# Fitting a minibinder to a Legionella chaperone

The surface this binder covers, on a molecular chaperone from Legionella, is a largely helical strip of leucines and valines, bordered by charged and polar side chains. Against it lies a minibinder of 77 residues and four helices.

Target: MGNKQVITGLLVDENHTVSFIEVCEKYDISEELLQGMLEQGLFSHPPKDVKNLQIDYAMVRRIQSAKRLQQDLGVNIPGVVLVLELLEELEQLRSELSILQRHMEMPE

Starting binder: PTFVERIERYEERIRRIMGPDPGARVLVDAVSEMIAEIEANPVAQRNPSMRASRRALRRLRRVLERYDARARAAAAQ

Structure prediction before any mutation:
């Protein structure tokens, strides 16, 4: 495959997840950031024990985005989670509207 | 919770937890621009079921714009 520098080392098997500790070590994510994201409710169905947290590829991407927001722009953890959740909600709505708009414009 | 209820919660969280960070301006701009794209969508404009959602998004956008103005003022001092 061509150069995947942007995602190199981030590929997670669709049927497999990585642990809380593995994310911190492999992707240089602080435990404080991950714990803060959990406390702010970013994970849909959080486990009772954070050590049992199973993190899939989509969540790894969210966590890396949160890291960039926190470190590059100085946004505090509650603000980072808020913006990520907002962008995801808006993107979903935009996608749904795009699909509906396409159907209205195509059937002719 | 409904989409409107979630948007109203985001609005309240913005007022409470986001400080006047200069970097937050970039994020606020990105969110505001996406809201504008949604508001401009013909389906969103014409669908009566979207009325409450459009109102909630418009309110949120205004809150974000005020937040951006405060962040700019703080950075200038």
């Amino acid at each position: 495959m061509g150069n995947k520098q942007v995602i190199t080392g981030l590929l997670v098997d669709e049927n497999h997840t990585v642990s809380f500790i593995e994310v911190c070590e492999k992707y240089d994510i602080s435990e404080e950031l991950l714990q803060g994201m959990l406390e702010q409710g970013l994970f849909s169905h959080p486990p009772k024990d954070v050590k049992n947290l199973q993190i899939d590829y989509a969540m790894v991407r969210r966590i890396q985005s949160a890291k960039r927001l926190q470190q590059d722009l100085g946004v505090n953890i509650p603000g980072v989670v808020l913006v990520l959740e907002l962008l995801e909600e808006l993107e979903q709505l935009r996608s749904e509207l795009s699909i509906l708009q396409r159907h209205m414009e195509m059937p002719e | 919770p409904t989409f409107v209820e979630r948007i109203e919660r985001y609005e309240e969280r913005i007022r409470r937890i986001m400080g006047p960070d200069p970097g937050a301006r970039v994020l606020v701009d990105a969110v505001s621009e996406m809201i504008a794209e949604i508001e401009a969508n013909p389906v969103a404009q014409r669908n009566p079921s979207m009325r409450a959602s459009r109102r909630a998004l418009r309110r949120l956008r205004r809150v974000l714009e005020r937040y951006d103005a405060r962040a700019r003022a703080a950075a200038a001092q």

Every structure and every effect on binding here is a computed prediction, not a measurement. Each candidate makes changes to the baseline, the best binder so far, and is compared with it.

## Polar edges and the leucine strip

With R13N, P42N and A44D, does the binder hold the target as well as before?

Result: No, its predicted hold is far weaker. In the baseline, R13 forms a salt bridge with target E85, while P42 and A44 rest on target Q101 and L97. The candidate cannot be placed reliably, but losing a charge pair and putting an acid beside leucine are plausible costs.

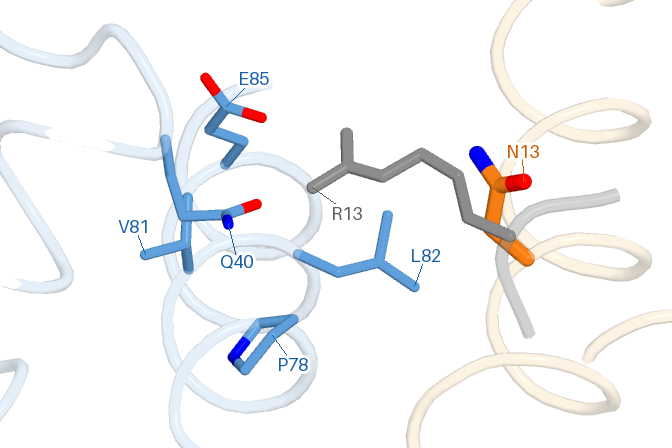
R13N near target L82 and E85, with the old side chain gray, the new one orange and target residues blue. Only one of the repeated predictions is pictured each time, with dashes for its possible hydrogen bonds; some don't hold up in repeat predictions, and the text doesn't count them.

Are M34Q and L57M likely to harm binding?

Result: Yes, severe harm is predicted. Binder M34 lies against target L90, and binder L57 grazes target L90 and L93. The new contacts are uncertain, though glutamine's polar amide may suit this greasy patch poorly.

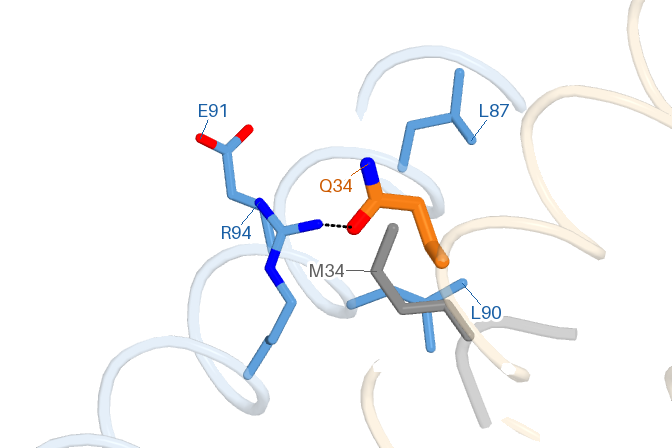
M34Q beside target L87, L90 and R94.

If we introduce L27V, M34R and L60Q, should we expect improvement?

Result: No, expect a steep decline. The original side chains all meet nonpolar target residues: L27 meets L73, V75 and V83, M34 meets L90, and L60 meets L86. Without a dependable pose, we can only infer that shortening one and making the others charged or polar spoils the fit.

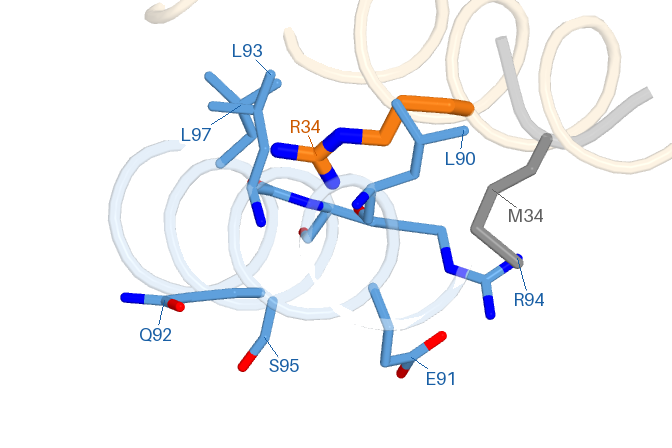
M34R laid onto the baseline pose, near target L90, L93 and R94.

Do Y10H and L60W reduce affinity?

Result: No, predicted affinity stays about the same. Binder Y10 spans target L82, E85, L86 and E89, whereas the smaller histidine keeps only L86. Tryptophan at 60 retains the contact with target L86. Elsewhere, binder D21 and P22 gain target V75 while helix 2 loses some leucine contacts, so gains may offset losses. The starting design remains the baseline.

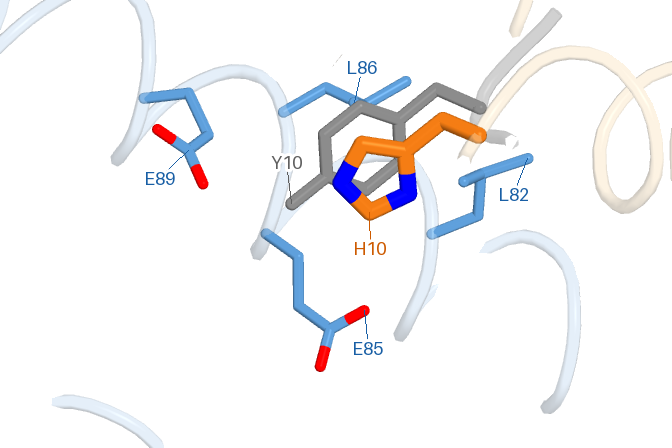
Y10H among target L82, E85, L86 and E89.

## Along helix 2

True or false: G23R with E37Y strengthens binding.

Result: False; modelled binding gets weaker. The new R23 settles against target L73 and V75, which glycine only skims. Y37 lies on target R94 and L97 but gives up E37's salt bridge to R94. The added packing may not repay that loss, especially as binder V31, I35 and I38 also lose leucine contacts.

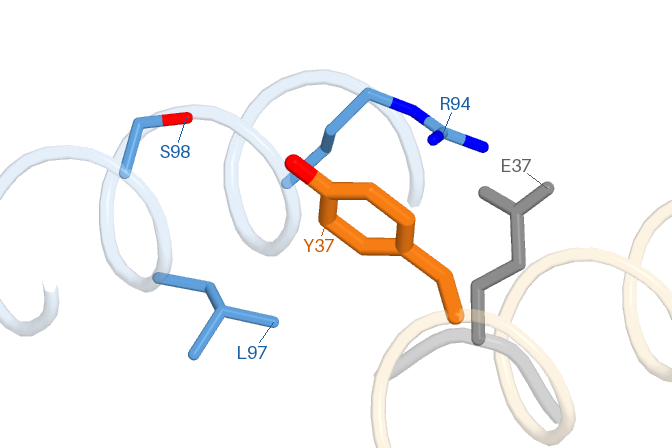
E37Y beside target R94 and L97.

Does a candidate with L27Y, P42N and V43I hold on as well as the baseline?

Result: No, it is predicted to hold on much less well. Tyrosine may be too bulky for L27's niche among target L73, V75 and V83. But binder P42 and V43 both adjoin target Q101, and with no trustworthy pose, trouble at that end is also possible.

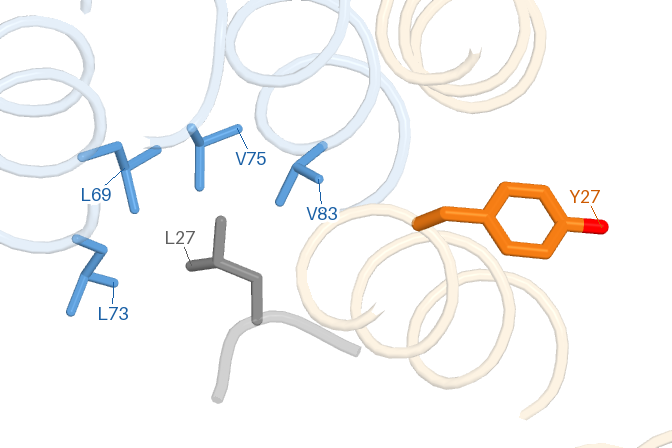
L27Y overlaid on the baseline pose, among target L73, V75 and V83.

Are R13A and M34I likely to be harmful?

Result: Yes, binding is expected to suffer. A13 still touches target L82 but cannot pair with target E85. I34 keeps target L90 and adds E91 and R94, while binder M18 loses target L82. The missing salt bridge is a reasonable suspect, though neither change is tested alone.

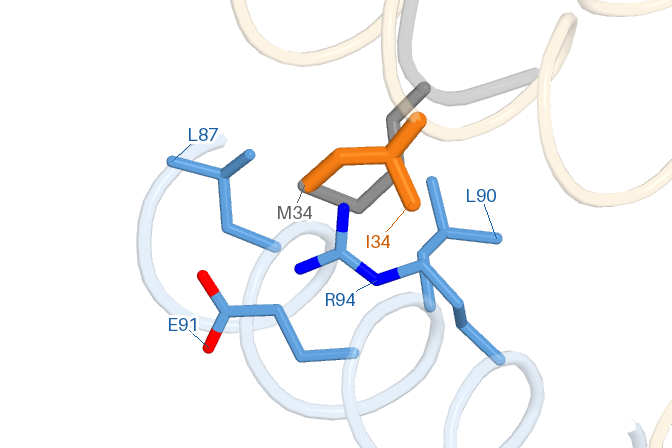
M34I near target L90, E91 and R94.

## Helix 1 and its neighbors

Should we expect a better binder from F3E and R6I?

Result: No, expect a decline. In the baseline, F3 leans on target L93 and R6 pairs with target E89. The candidate's placement is unclear, but it puts charge where a ring meets leucine and removes charge beside glutamate, both plausible mismatches.

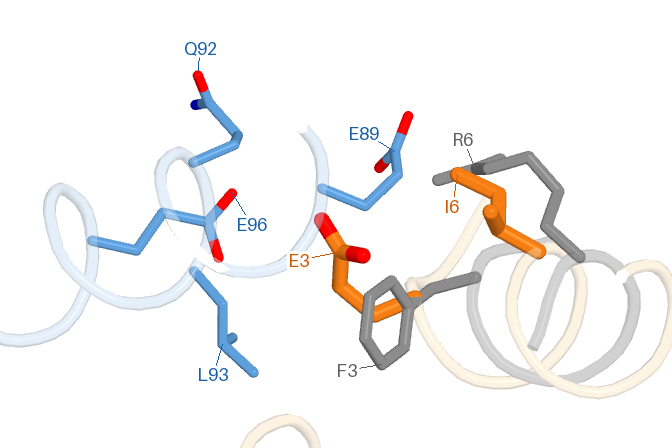
F3E and R6I near target E89 and L93.

Do Y10W, R13I and L57F lower affinity?

Result: Yes, computed affinity falls sharply. Binder Y10 and R13 share target L82 and E85. No convincing arrangement emerges for the candidate, but isoleucine cannot form R13's salt bridge, and the larger side chains at 10 and 57 could crowd their surroundings.

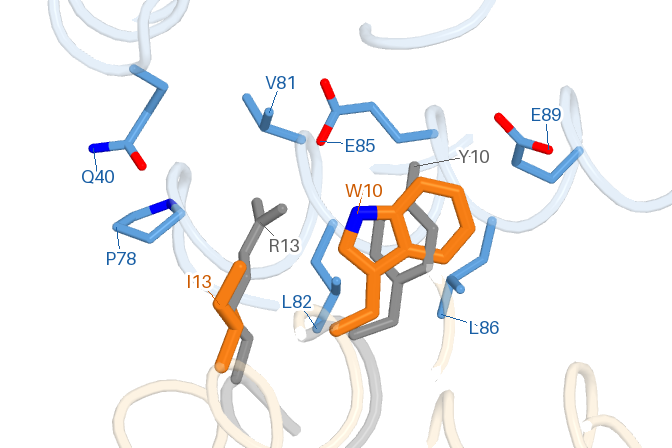
Y10W and R13I beside target L82, E85 and L86.

True or false: F3N, R6M and L57V tighten binding.

Result: False; predicted binding is far weaker. Again the binder surrenders its ring against target L93 and its charge beside target E89, this time also shrinking L57. Any of these could matter, since the pose is unresolved.

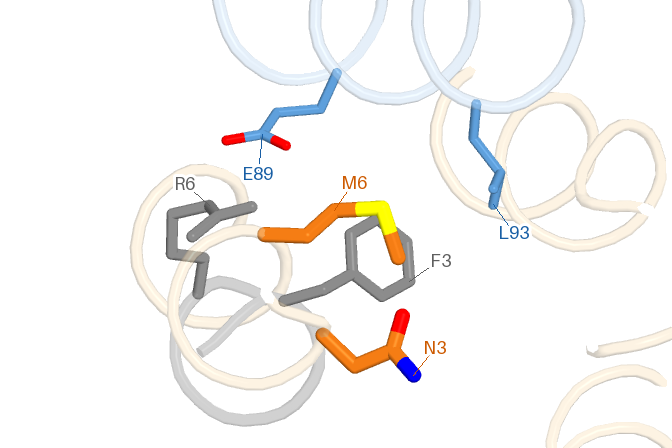
F3N and R6M laid onto the baseline pose, with target E89 and L93.

With F3L, R46Y and L57K, does the binder keep its grip?

Result: No, its modelled grip is much poorer. Position 3, opposite target L93, stays nonpolar, and binder R46 has no lasting target contact to lose. Suspicion falls on lysine at 57, near target L90 and L93, although there is no reliable pose to check.

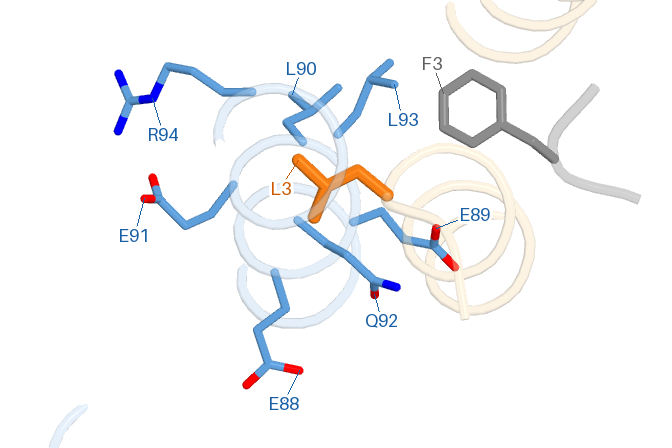
F3L overlaid on the baseline pose, near target E89, L90 and L93.

## The outer reaches of the interface

Are G23N, P42H and L57M likely to hurt binding?

Result: Yes, a large loss is predicted. Binder P42 rests on target Q101, while G23 and L57 scarcely reach the target, and the new contacts cannot be assigned. Every candidate altering P42 or L57 has fared badly, always alongside other changes; these residues may help shape the binder itself.

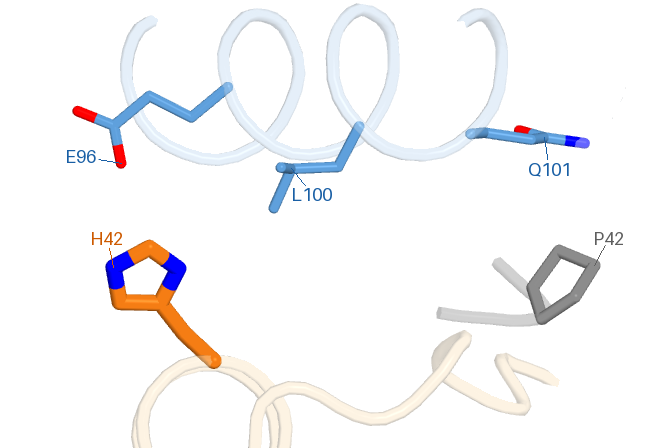
P42H laid onto the baseline pose, near target L100 and Q101.

If we introduce N47R and V63L, should we expect improvement?

Result: Yes, a large improvement is expected. Neither original residue touches the target consistently. Afterward, R47 just brushes target L100 from a loop, and L63, in helix 4, still has no lasting contact. Target L82 gains binder I17 and loses binder M18. These contacts do not explain so large a gain, though a steadier binder fold might. Both changes enter the baseline.

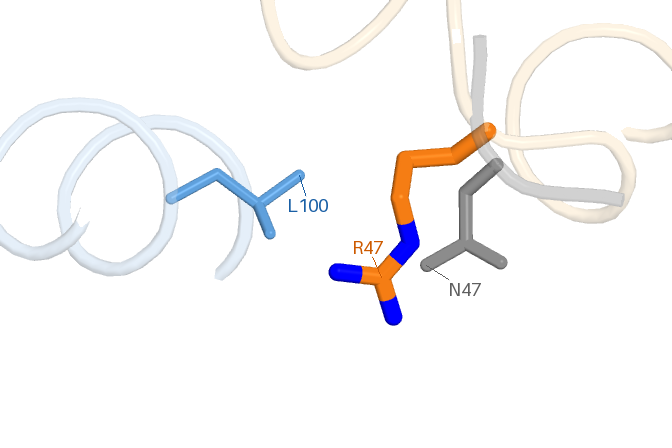
N47R beside target L100.

## The central leucines and their flanks

Do R13K and M34F reduce this baseline's affinity?

Result: Yes, predicted affinity drops greatly. K13 preserves the contact with target L82 and the salt bridge to E85. F34 meets target L90, L93, R94 and L97, just as M34 does in this baseline. The contacts leave the loss unexplained; perhaps a rigid ring fits less well than flexible methionine, or lysine imitates arginine imperfectly.

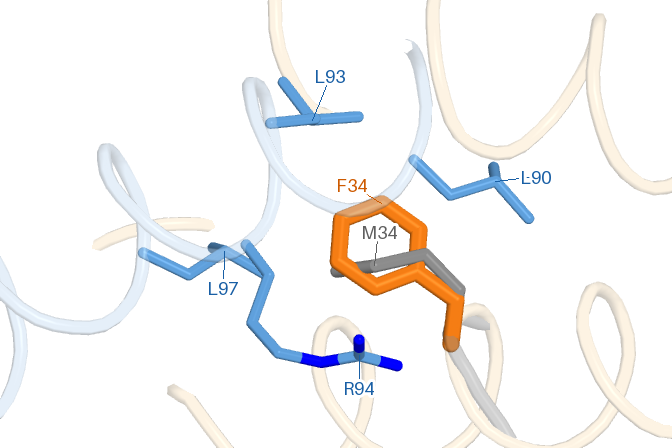
M34F among target L90, L93, R94 and L97.

True or false: R6M, M18D and E37Q strengthen binding.

Result: False; computed binding weakens greatly. M6 still touches target E89 and Q37 skims target R94, but both salt bridges vanish. D18 loses methionine's faint contact with target L82, and binder I17 lets go of that leucine too. Proximity seems a poor substitute for complementary charge, though the new aspartate may share the blame.

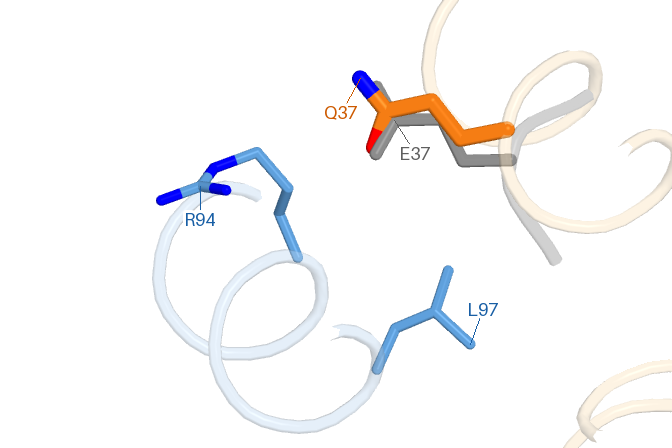
E37Q near target R94 and L97.

Does the binder hold on as well with R13D, L27F and A30Y?

Result: No, a far weaker hold is predicted. Aspartate at 13 could repel target E85, arginine's partner. Binder L27 lies against target V83, L86 and L87, and A30 grazes target L87 and L90, so rings might overfill this space. The candidate's position is too uncertain to confirm either idea.

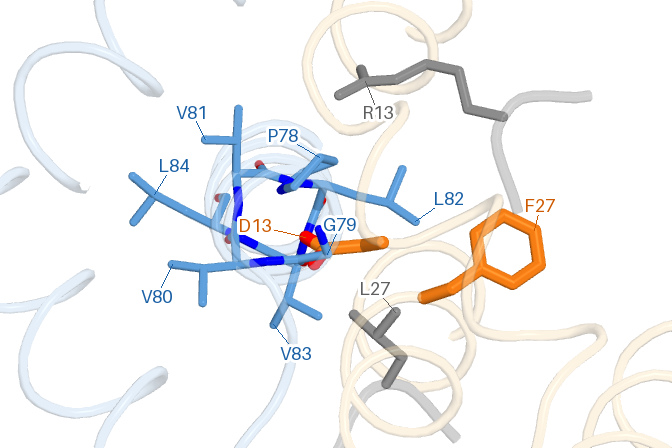
L27F and R13D overlaid on the baseline pose, near target P78, L82 and V83.

Are V26I, A30V and S32N likely to harm binding?

Result: No, they are predicted to help. V30 sits against target L86, L87 and L90, where alanine hardly reaches. Position 26 trades target L73 for V83, and position 32 still makes no lasting contact. Binder Y10 gains a hydrogen bond to the backbone of target L82, and R13 gains one to target Q40, although Y10 leaves target E85 and E89 and F3 leaves target L93. Modestly larger nonpolar side chains plausibly fill the space better. All three changes are kept.

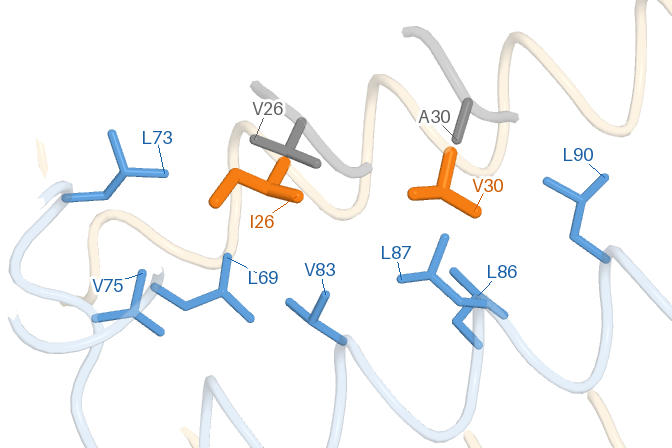
V26I and A30V near target L73, V83, L86, L87 and L90.

## What the target's surface asks for

The best design carries V26I, A30V, S32N, N47R and V63L. It is predicted to bind far better than the start, and its interface is modelled with confidence.

Final binder: PTFVERIERYEERIRRIMGPDPGARILVDVVNEMIAEIEANPVAQRRPSMRASRRALRRLRRLLERYDARARAAAAQ

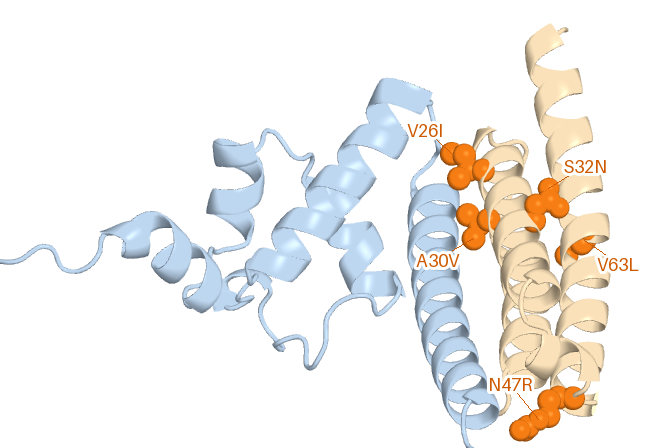
The final complex, with the target pale blue, the binder pale orange and side chains that differ from the start as orange spheres.

The predictions favor nonpolar cover along the leucine strip. Binder Y10, I14, I17 and M18 gather around target L82, while binder I26, L27, V30, M34 and I38 follow the target helix from V83 to L93. At one end, binder D21 and P22 meet the target loop around V75; at the other, binder V43, R47 and M50 extend the cover to target L100 and M104. R47 and L63 are favored as a pair, for unclear reasons.

Along the edges, the predictions favor opposite charges: binder R6 and R13 against target E89 and E85, and binder E33 and E37 against target R94.

Because changes always come in groups, warnings about single positions remain inferences. Still, the predictions argue against removing the charges at binder positions 6, 13 and 37, putting polar side chains at 3 or 34, placing rings at 27 or 34, and disturbing P42 or L57. They favor medium-sized nonpolar side chains in the middle, with salt bridges kept on either side.